Scientist: The target is the TraR/DksA C4-type zinc finger protein from Candidatus Daviesbacteria, possibly a single domain of it: MDQQPSSGDPLNTLEKNLVTQLSQVKKQLEKLEHNDLLEQETLPEVIELGSFAWEADVRSGNQAVKANLMRIYLKIKDCLIKLKKGTYGLCEKCHKNISLERLAVLPTASTCAVCF

The starting minibinder is: NKIKKKIKKFLRFLRKKLGKEAEKKIKKVLKLIKEGNEDFLKELNELFLKYLKKQNIPVYDAGKDEKGLYAIAANQILYFRVSIKFMKKIFKQ

Backbone model:
Amino acid sequence: MDQQPSSGDPLNTLEKNLVTQLSQVKKQLEKLEHNDLLEQETLPEVIELGSFAWEADVRSGNQAVKANLMRIYLKIKDCLIKLKKGTYGLCEKCHKNISLERLAVLPTASTCAVCF
Amino acid sequence: NKIKKKIKKFLRFLRKKLGKEAEKKIKKVLKLIKEGNEDFLKELNELFLKYLKKQNIPVYDAGKDEKGLYAIAANQILYFRVSIKFMKKIFKQ
Repeated sequence: MDQQPSSGDPLNTLEKNLVTQLSQVKKQLEKLEHNDLLEQETLPEVIELGSFAWEADVRSGNQAVKANLMRIYLKIKDCLIKLKKGTYGLCEKCHKNISLERLAVLPTASTCAVCF
Repeated sequence: NKIKKKIKKFLRFLRKKLGKEAEKKIKKVLKLIKEGNEDFLKELNELFLKYLKKQNIPVYDAGKDEKGLYAIAANQILYFRVSIKFMKKIFKQ
């Protein structure tokens, strides 16, 4: 579905998604600062895949989770900067537009599906 | 071939959860596996991301690192790790 409820600008919808994700990541980082264990539920179906032959690390210690959340936080901020500059959604490798379908699922994508 | 069996099992799981809309991509993954083309991991990752979106599980990041392909959903790290040794086993059959 195209971004019908907004101004019809798909970048505006993606920006809202990025801002929402940034807020969520900040909340998770704040929980970790209070030495609270994150309430994590392992997806049952991913556990089955994780026992396959290739690990799915669906649970990490608080320091590893914090490090990943910090990296994601910075990545989201970089995407927001690119939106201001008009370069958001360009593949870093081939410089073509990353599909809106891919950005809708993964707003932080830096490469198109071909280059990924 | 225990690993191919696990991938096929995961594809059946995704087919069940995503329905007919995933059939074309699942067939593509199976074709790439048969051809020994490691791009099957990219297609498999995209199917997994579609599943997470359908479950309303936010995906914060996805990419590659030294452990393989990953997705970070709801502060969990989900890795599809494919080593060079594993790829050699699949393609040397």

Colleague: Every structure and every effect on binding here is computed rather than measured.

Scientist: What do Phe13Asn in the binder's first helix and Leu78Asp in its third strand do?

Colleague: The starting design cannot be placed reliably on the target, so neither old residue has known partners. The variant is predicted to bind worse. Its placement is also uncertain, so contacts offer no explanation. The start remains our template, the best design so far.

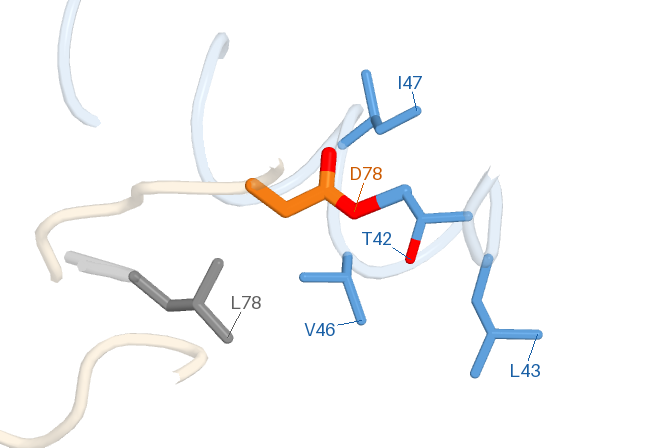
Leu78Asp near target Thr42, Leu43, Val46 and Ile47, with the old binder overlaid on the new pose, the old side chain gray, the new one orange and target residues blue. In every panel, a dashed line is a polar contact in that particular model; the text follows the consensus of the predictions, so the two can differ.

Scientist: And Lys6Val, Gln76Glu, Arg81Asp and Ser83Asn, again without known partners?

Colleague: Predicted affinity is lower, and the template stays. With still no trustworthy binding mode, the cause is unclear.

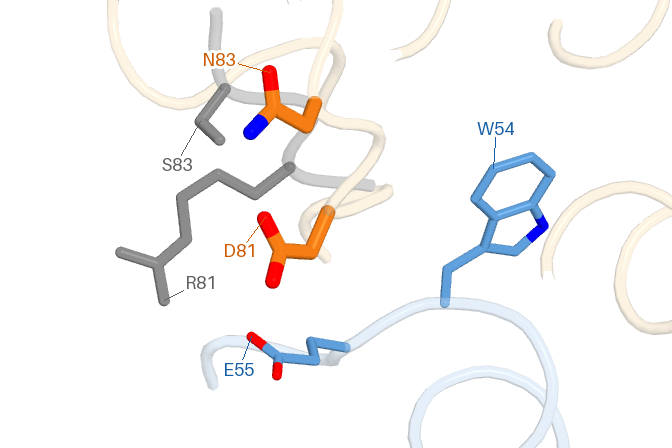
Arg81Asp and Ser83Asn near target Trp54 and Glu55.

Scientist: What about Lys25Tyr in the second helix and Lys53His in the third?

Colleague: Neither lysine has dependable contacts. The pair is predicted to boost binding and becomes the template. A credible pose emerges, with Tyr25 hydrogen bonding to target Glu101 and His53 resting against target Val105. Either ring might help seat the binder.

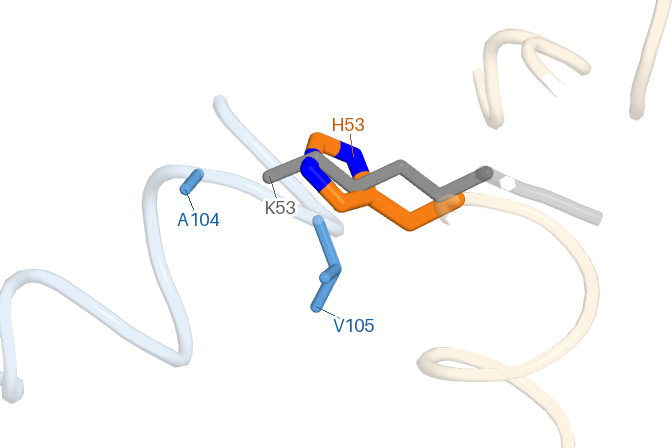
Lys53His near target Ala104 and Val105.

Scientist: Next come Pro58Leu in a loop and Asp61Leu in the first strand.

Colleague: Pro58 grazes target Gln21 and Gln24, while Asp61 forms salt bridges with target Arg71 and Lys75 and leans on Ile72. The modelled interface deteriorates, so both are dropped. The pose becomes uncertain, plausibly because leucine cannot pair with those positive charges, though position 58 may contribute.

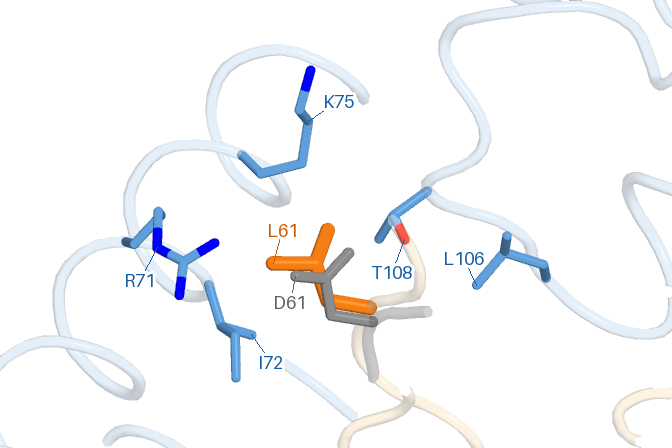
Asp61Leu near target Arg71, Ile72 and Lys75.

Scientist: How do Glu46Met in the third helix and Lys88Tyr in the fourth fare?

Colleague: Glu46 has a salt bridge to target Arg102, and Lys88 has no lasting partner. The modelled interface improves, and both are kept. Met46 lies against target Glu101 and Arg102, while Tyr88 stays unengaged. Binder Phe13, Lys42 and Leu49 also gain packing. Methionine may suit the carbon stems of those charged residues without repelling Glu101, but its effect is not isolated.

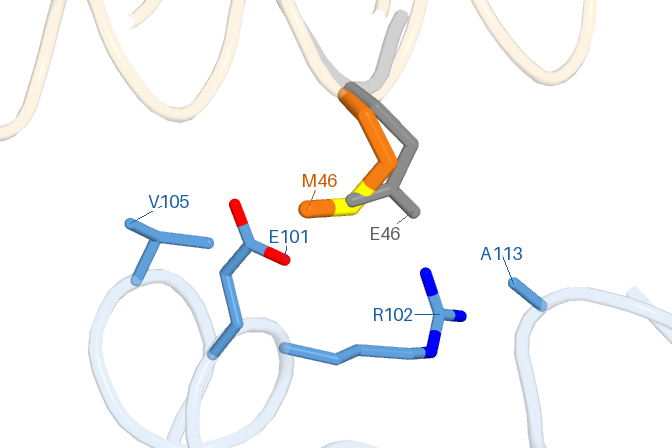
Glu46Met near target Glu101, Arg102 and Val105.

Scientist: Take Tyr60Phe and Tyr70Phe in the strands, with Ala74Lys and Asn75Glu in a loop.

Colleague: Tyr60 nestles against target Gln21, Gln24, Val25 and Ile72, hydrogen bonding to Gln24 and, through the backbone, to Thr108. Tyr70 has no stable contact, Ala74 brushes target Leu43, and Asn75 meets target Gln28. The set is predicted to be severely damaging and is discarded. No reliable pose survives. Losing Tyr60's hydroxyl could matter, as could the new loop charges.

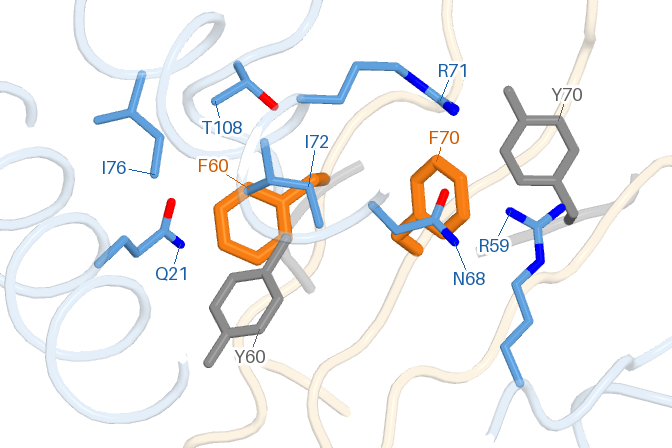
Tyr60Phe and Tyr70Phe with target Gln21, Arg59, Asn68, Arg71 and Ile72.

Scientist: And Lys42Gly alone, in the third helix?

Colleague: Lys42 hydrogen bonds to the backbone of target Val114 and presses on Phe116. Predicted affinity is much higher, making this the template. Gly42 only skims target Ala113 and Phe116, but binder Asn45 gains a hydrogen bond to Arg102, binder Lys64 another to the Phe116 backbone, and binder Arg81 a salt bridge to Asp57. The lysine probably crowds the target's C-terminus, so removing it lets neighbors settle.

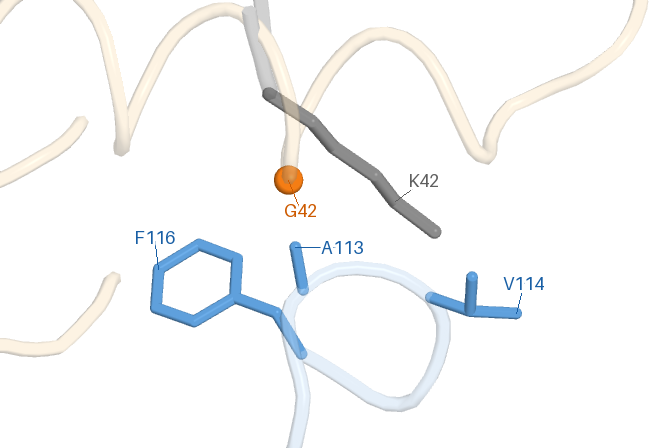
Lys42Gly near target Ala113, Val114 and Phe116.

Scientist: What happens with Lys17Glu in the first helix plus Tyr60Trp?

Colleague: Lys17 forms a salt bridge with target Glu48, and Tyr60 holds its site around target Gln24. The pair is predicted to be tolerated, without gain, so the template stands. Glu17 loses its partner, while Trp60 preserves the hydrogen bonds and also reaches target Gln28 and Leu69. A gain and a loss may cancel.

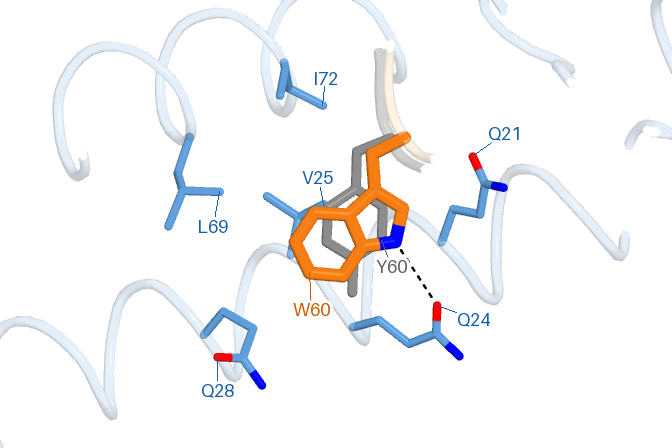
Tyr60Trp among target Gln21, Gln24, Val25, Gln28, Leu69 and Ile72.

Scientist: How about Tyr25Asn, Met46Gln, Tyr60Glu and, in the second strand, Leu69Ala?

Colleague: On the target, Tyr25 engages Glu101, Met46 covers Glu101 and Arg102, Tyr60 fills its usual site, and binder Leu69 touches Phe116. This variant is predicted to bind far worse and is set aside. Asn25 hardly reaches Glu101, and Glu60 retains only Ile72 and the Thr108 backbone bond. Gln46 hydrogen bonds to Arg102, and Ala69 still meets Phe116. Losing the aromatic rings is a likely cost, though blame cannot be divided.

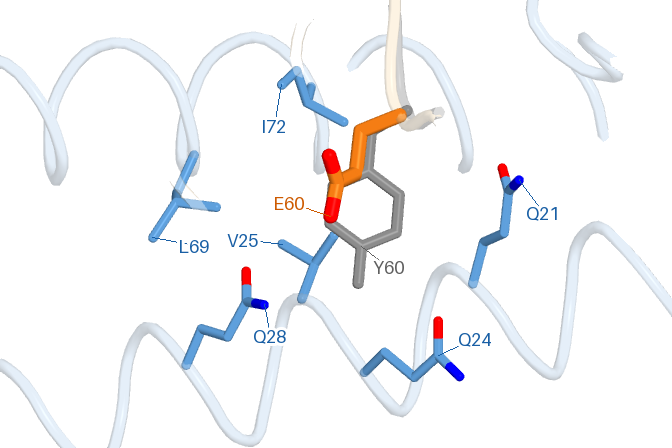
Tyr60Glu among target Gln21, Gln24, Val25 and Ile72.

Scientist: Then Lys6Arg in the first helix and Gly63Leu in the first strand?

Colleague: Lys6 lightly contacts target Ala53, as Gly63 does target Phe116. The modelled interface deteriorates sharply, and neither is retained. The binder loses its defined placement. Perhaps leucine has no room at 63, although Arg6 is not ruled out.

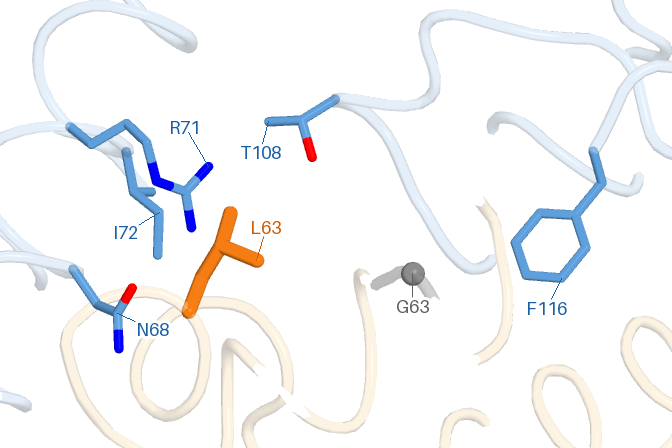
Gly63Leu overlaid on the earlier pose, near target Asn68, Arg71, Ile72, Thr108 and Phe116.

Scientist: What of Leu41Lys in the third helix and Phe80Thr in the third strand?

Colleague: Leu41 grazes target Phe116, and Phe80 rests on target Trp54. Predicted affinity is about the same, as is the choice of template. Lys41 still grazes Phe116, while Thr80 scarcely reaches Trp54, suggesting that neither original side chain is essential.

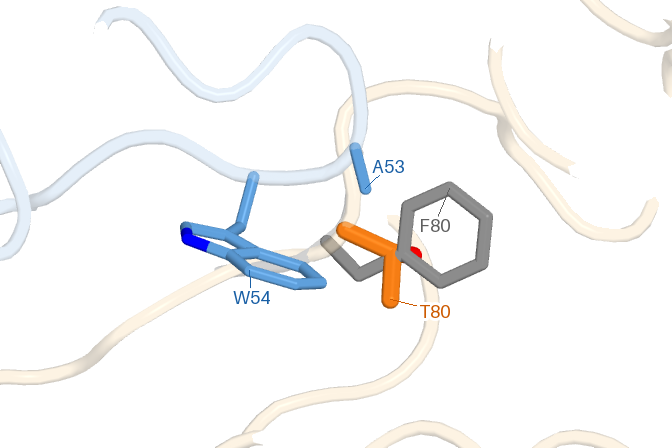
Phe80Thr near target Ala53 and Trp54.

Scientist: Consider Lys6Met, Lys17His, His53Val and Leu78Val.

Colleague: On the target, Lys6 brushes Ala53, Lys17 pairs with Glu48, His53 sits on Val105, and Leu78 on Val46. The combination is predicted to diminish binding, so it goes no further. Met6 finds target Phe52, Val53 keeps Val105, and Val78 moves to Trp54. His17 loses the salt bridge, and binder Phe13 and Phe80 lose aromatic partners, which together may outweigh the new packing.

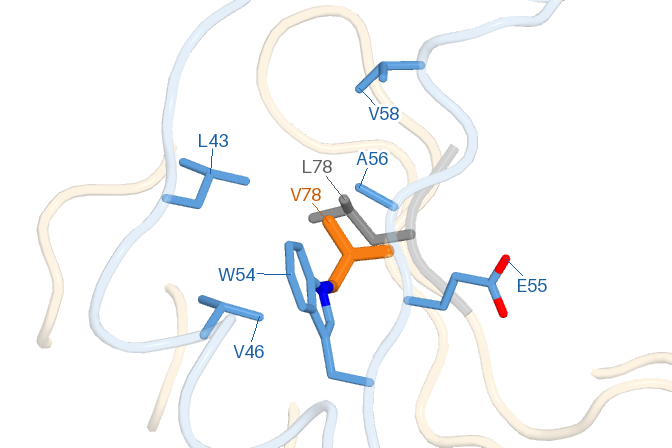
Leu78Val near target Leu43, Val46, Trp54 and Ala56.

Scientist: And Asn45Ala in the third helix with Pro58Glu?

Colleague: Asn45 hydrogen bonds to target Arg102 and touches Phe116, while Pro58 skims target Gln24. Predicted affinity is much lower, and the template holds. Ala45 keeps only Phe116. Glu58 hydrogen bonds to Gln24, but the binder shifts and its Tyr60 loses that same partner. The missing Arg102 bond or an intruding glutamate could be responsible.

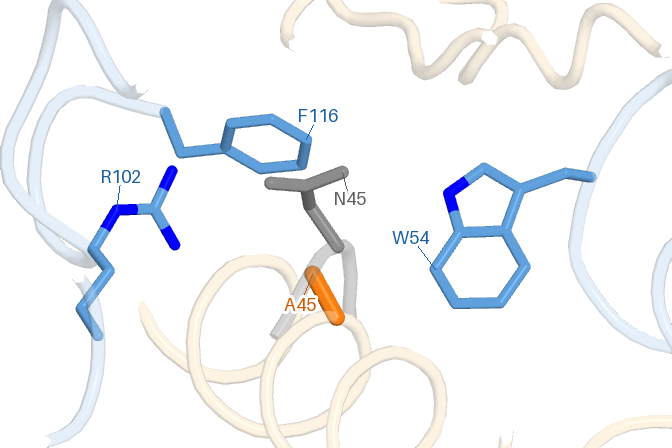
Asn45Ala near target Trp54, Arg102 and Phe116.

Scientist: What does Leu41His do by itself?

Colleague: Leu41 has only its glancing contact with target Phe116. The modelled interface is essentially as good as before, and the substitution is not adopted. His41 lies more fully against Phe116, while binder Arg81 loses its bridge to target Asp57. Since lysine also fits, position 41 seems permissive.

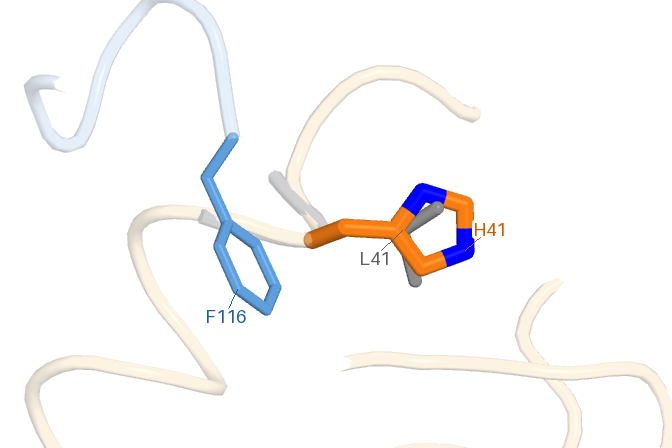
Leu41His beside target Phe116.

Scientist: Now Lys50Met in the third helix, Asn56Gly and Pro58Ser in the following loop, and Tyr60Trp?

Colleague: Lys50 forms a salt bridge with target Glu101, Asn56 has no regular partner, Pro58 brushes target Gln24, and Tyr60 occupies its usual site. Together they are predicted to be advantageous, and all enter the template. Ser58 hydrogen bonds to target Gln21 and Gln24. Trp60 keeps its hydrogen bonds and reaches target Leu69 in place of Ile72. Met50 just grazes Glu101 and Val105, and Gly56 stays free. Unlike glutamate, serine may be small enough to share Gln24 with the ring, but no single substitution can claim the gain.

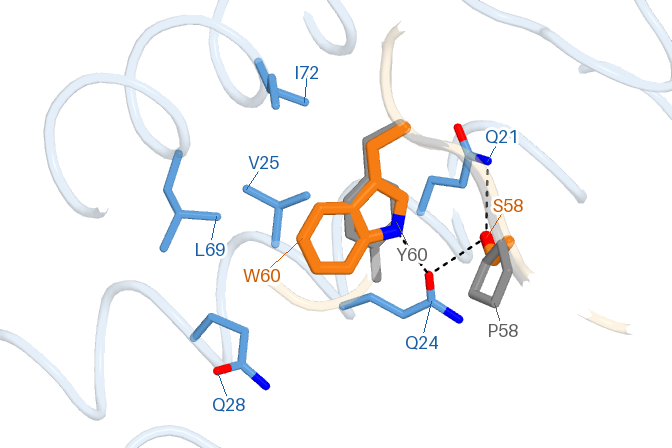
Tyr60Trp and Pro58Ser near target Gln21, Gln24, Val25 and Leu69.

Scientist: How does Leu49Val in the third helix compare?

Colleague: Leu49 spans target Val105 and Leu106. The variant is predicted to bind worse, so leucine stays. Val49 reaches only Val105, and binder Asn45 loses its hydrogen bond to target Arg102. Valine is probably too short to cover this hydrophobic patch.

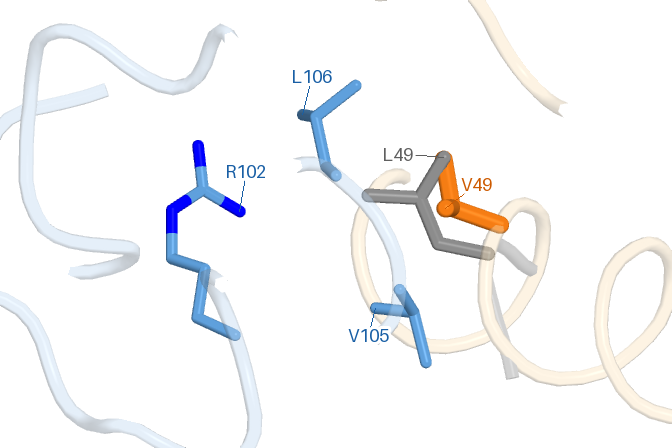
Leu49Val near target Arg102, Val105 and Leu106.

Scientist: And Lys85Asp with Phe91Pro, in the fourth helix?

Colleague: Neither old residue has a persistent target contact. Predicted affinity hardly changes, leaving the template in place. The replacements are equally unengaged, so this helix seems peripheral, although binder Lys67, Gln76 and Tyr79 lose contacts elsewhere.

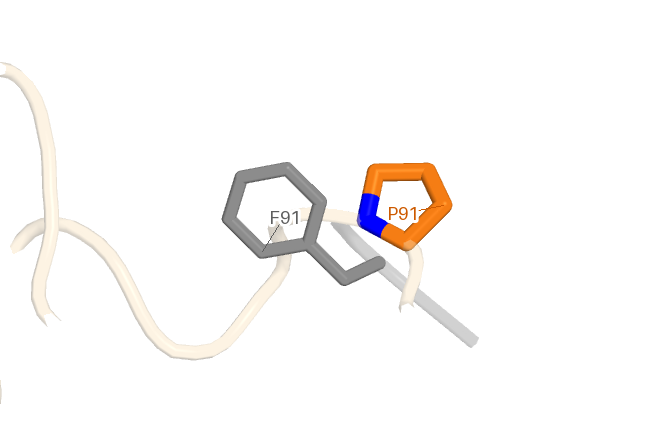
Phe91Pro, with no target residue near enough to draw.

Scientist: Which design comes out best overall?

Colleague: The one carrying Lys25Tyr, Lys42Gly, Glu46Met, Lys50Met, Lys53His, Asn56Gly, Pro58Ser, Tyr60Trp and Lys88Tyr. It has a confidently modelled interface and is predicted to bind far better than the start. Its sequence is: NKIKKKIKKFLRFLRKKLGKEAEKYIKKVLKLIKEGNEDFLGELNMLFLMYLHKQGISVWDAGKDEKGLYAIAANQILYFRVSIKFMYKIFKQ

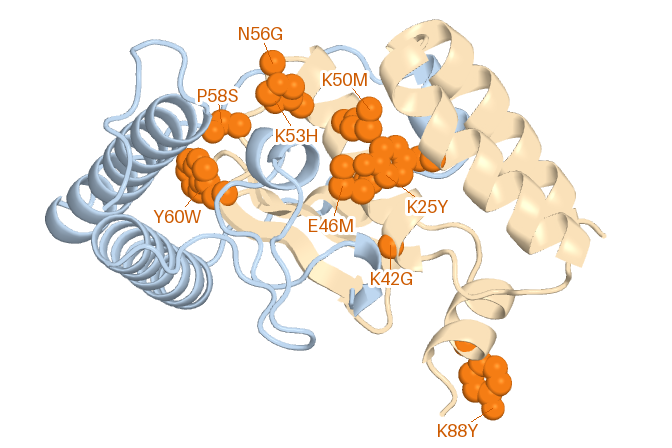
The final complex, with the target pale blue, the binder pale orange and side chains differing from the start as orange spheres.

Scientist: So what does this target want from a binder?

Colleague: Along the binder's third helix, the predictions favor glycine over lysine at 42 and leucine over valine at 49, against target Val105 and Leu106. Those preferences rest on single substitutions. Combined variants also support Tyr25, Asn45 and Met46 around target Glu101 and Arg102, with His53 on Val105.

Near target Gln21 and Gln24, they favor a small polar residue at 58 and a hydrogen-bonding aromatic at 60, tyrosine or tryptophan, followed by an acidic residue at 61 facing target Arg71 and Lys75. In the final model, binder Ile77 and Tyr79 also pair backbones with target Asp57 and Glu55, while binder Phe48, Tyr51 and Leu52 gather around target Trp54.

Binder positions 41, 80, 85 and 91 look forgiving. The predictions argue against a long side chain at 42 or a shortened one at 49 and, less conclusively, against bulk at 63, glutamate at 58 or 60, and losing the charge at 61.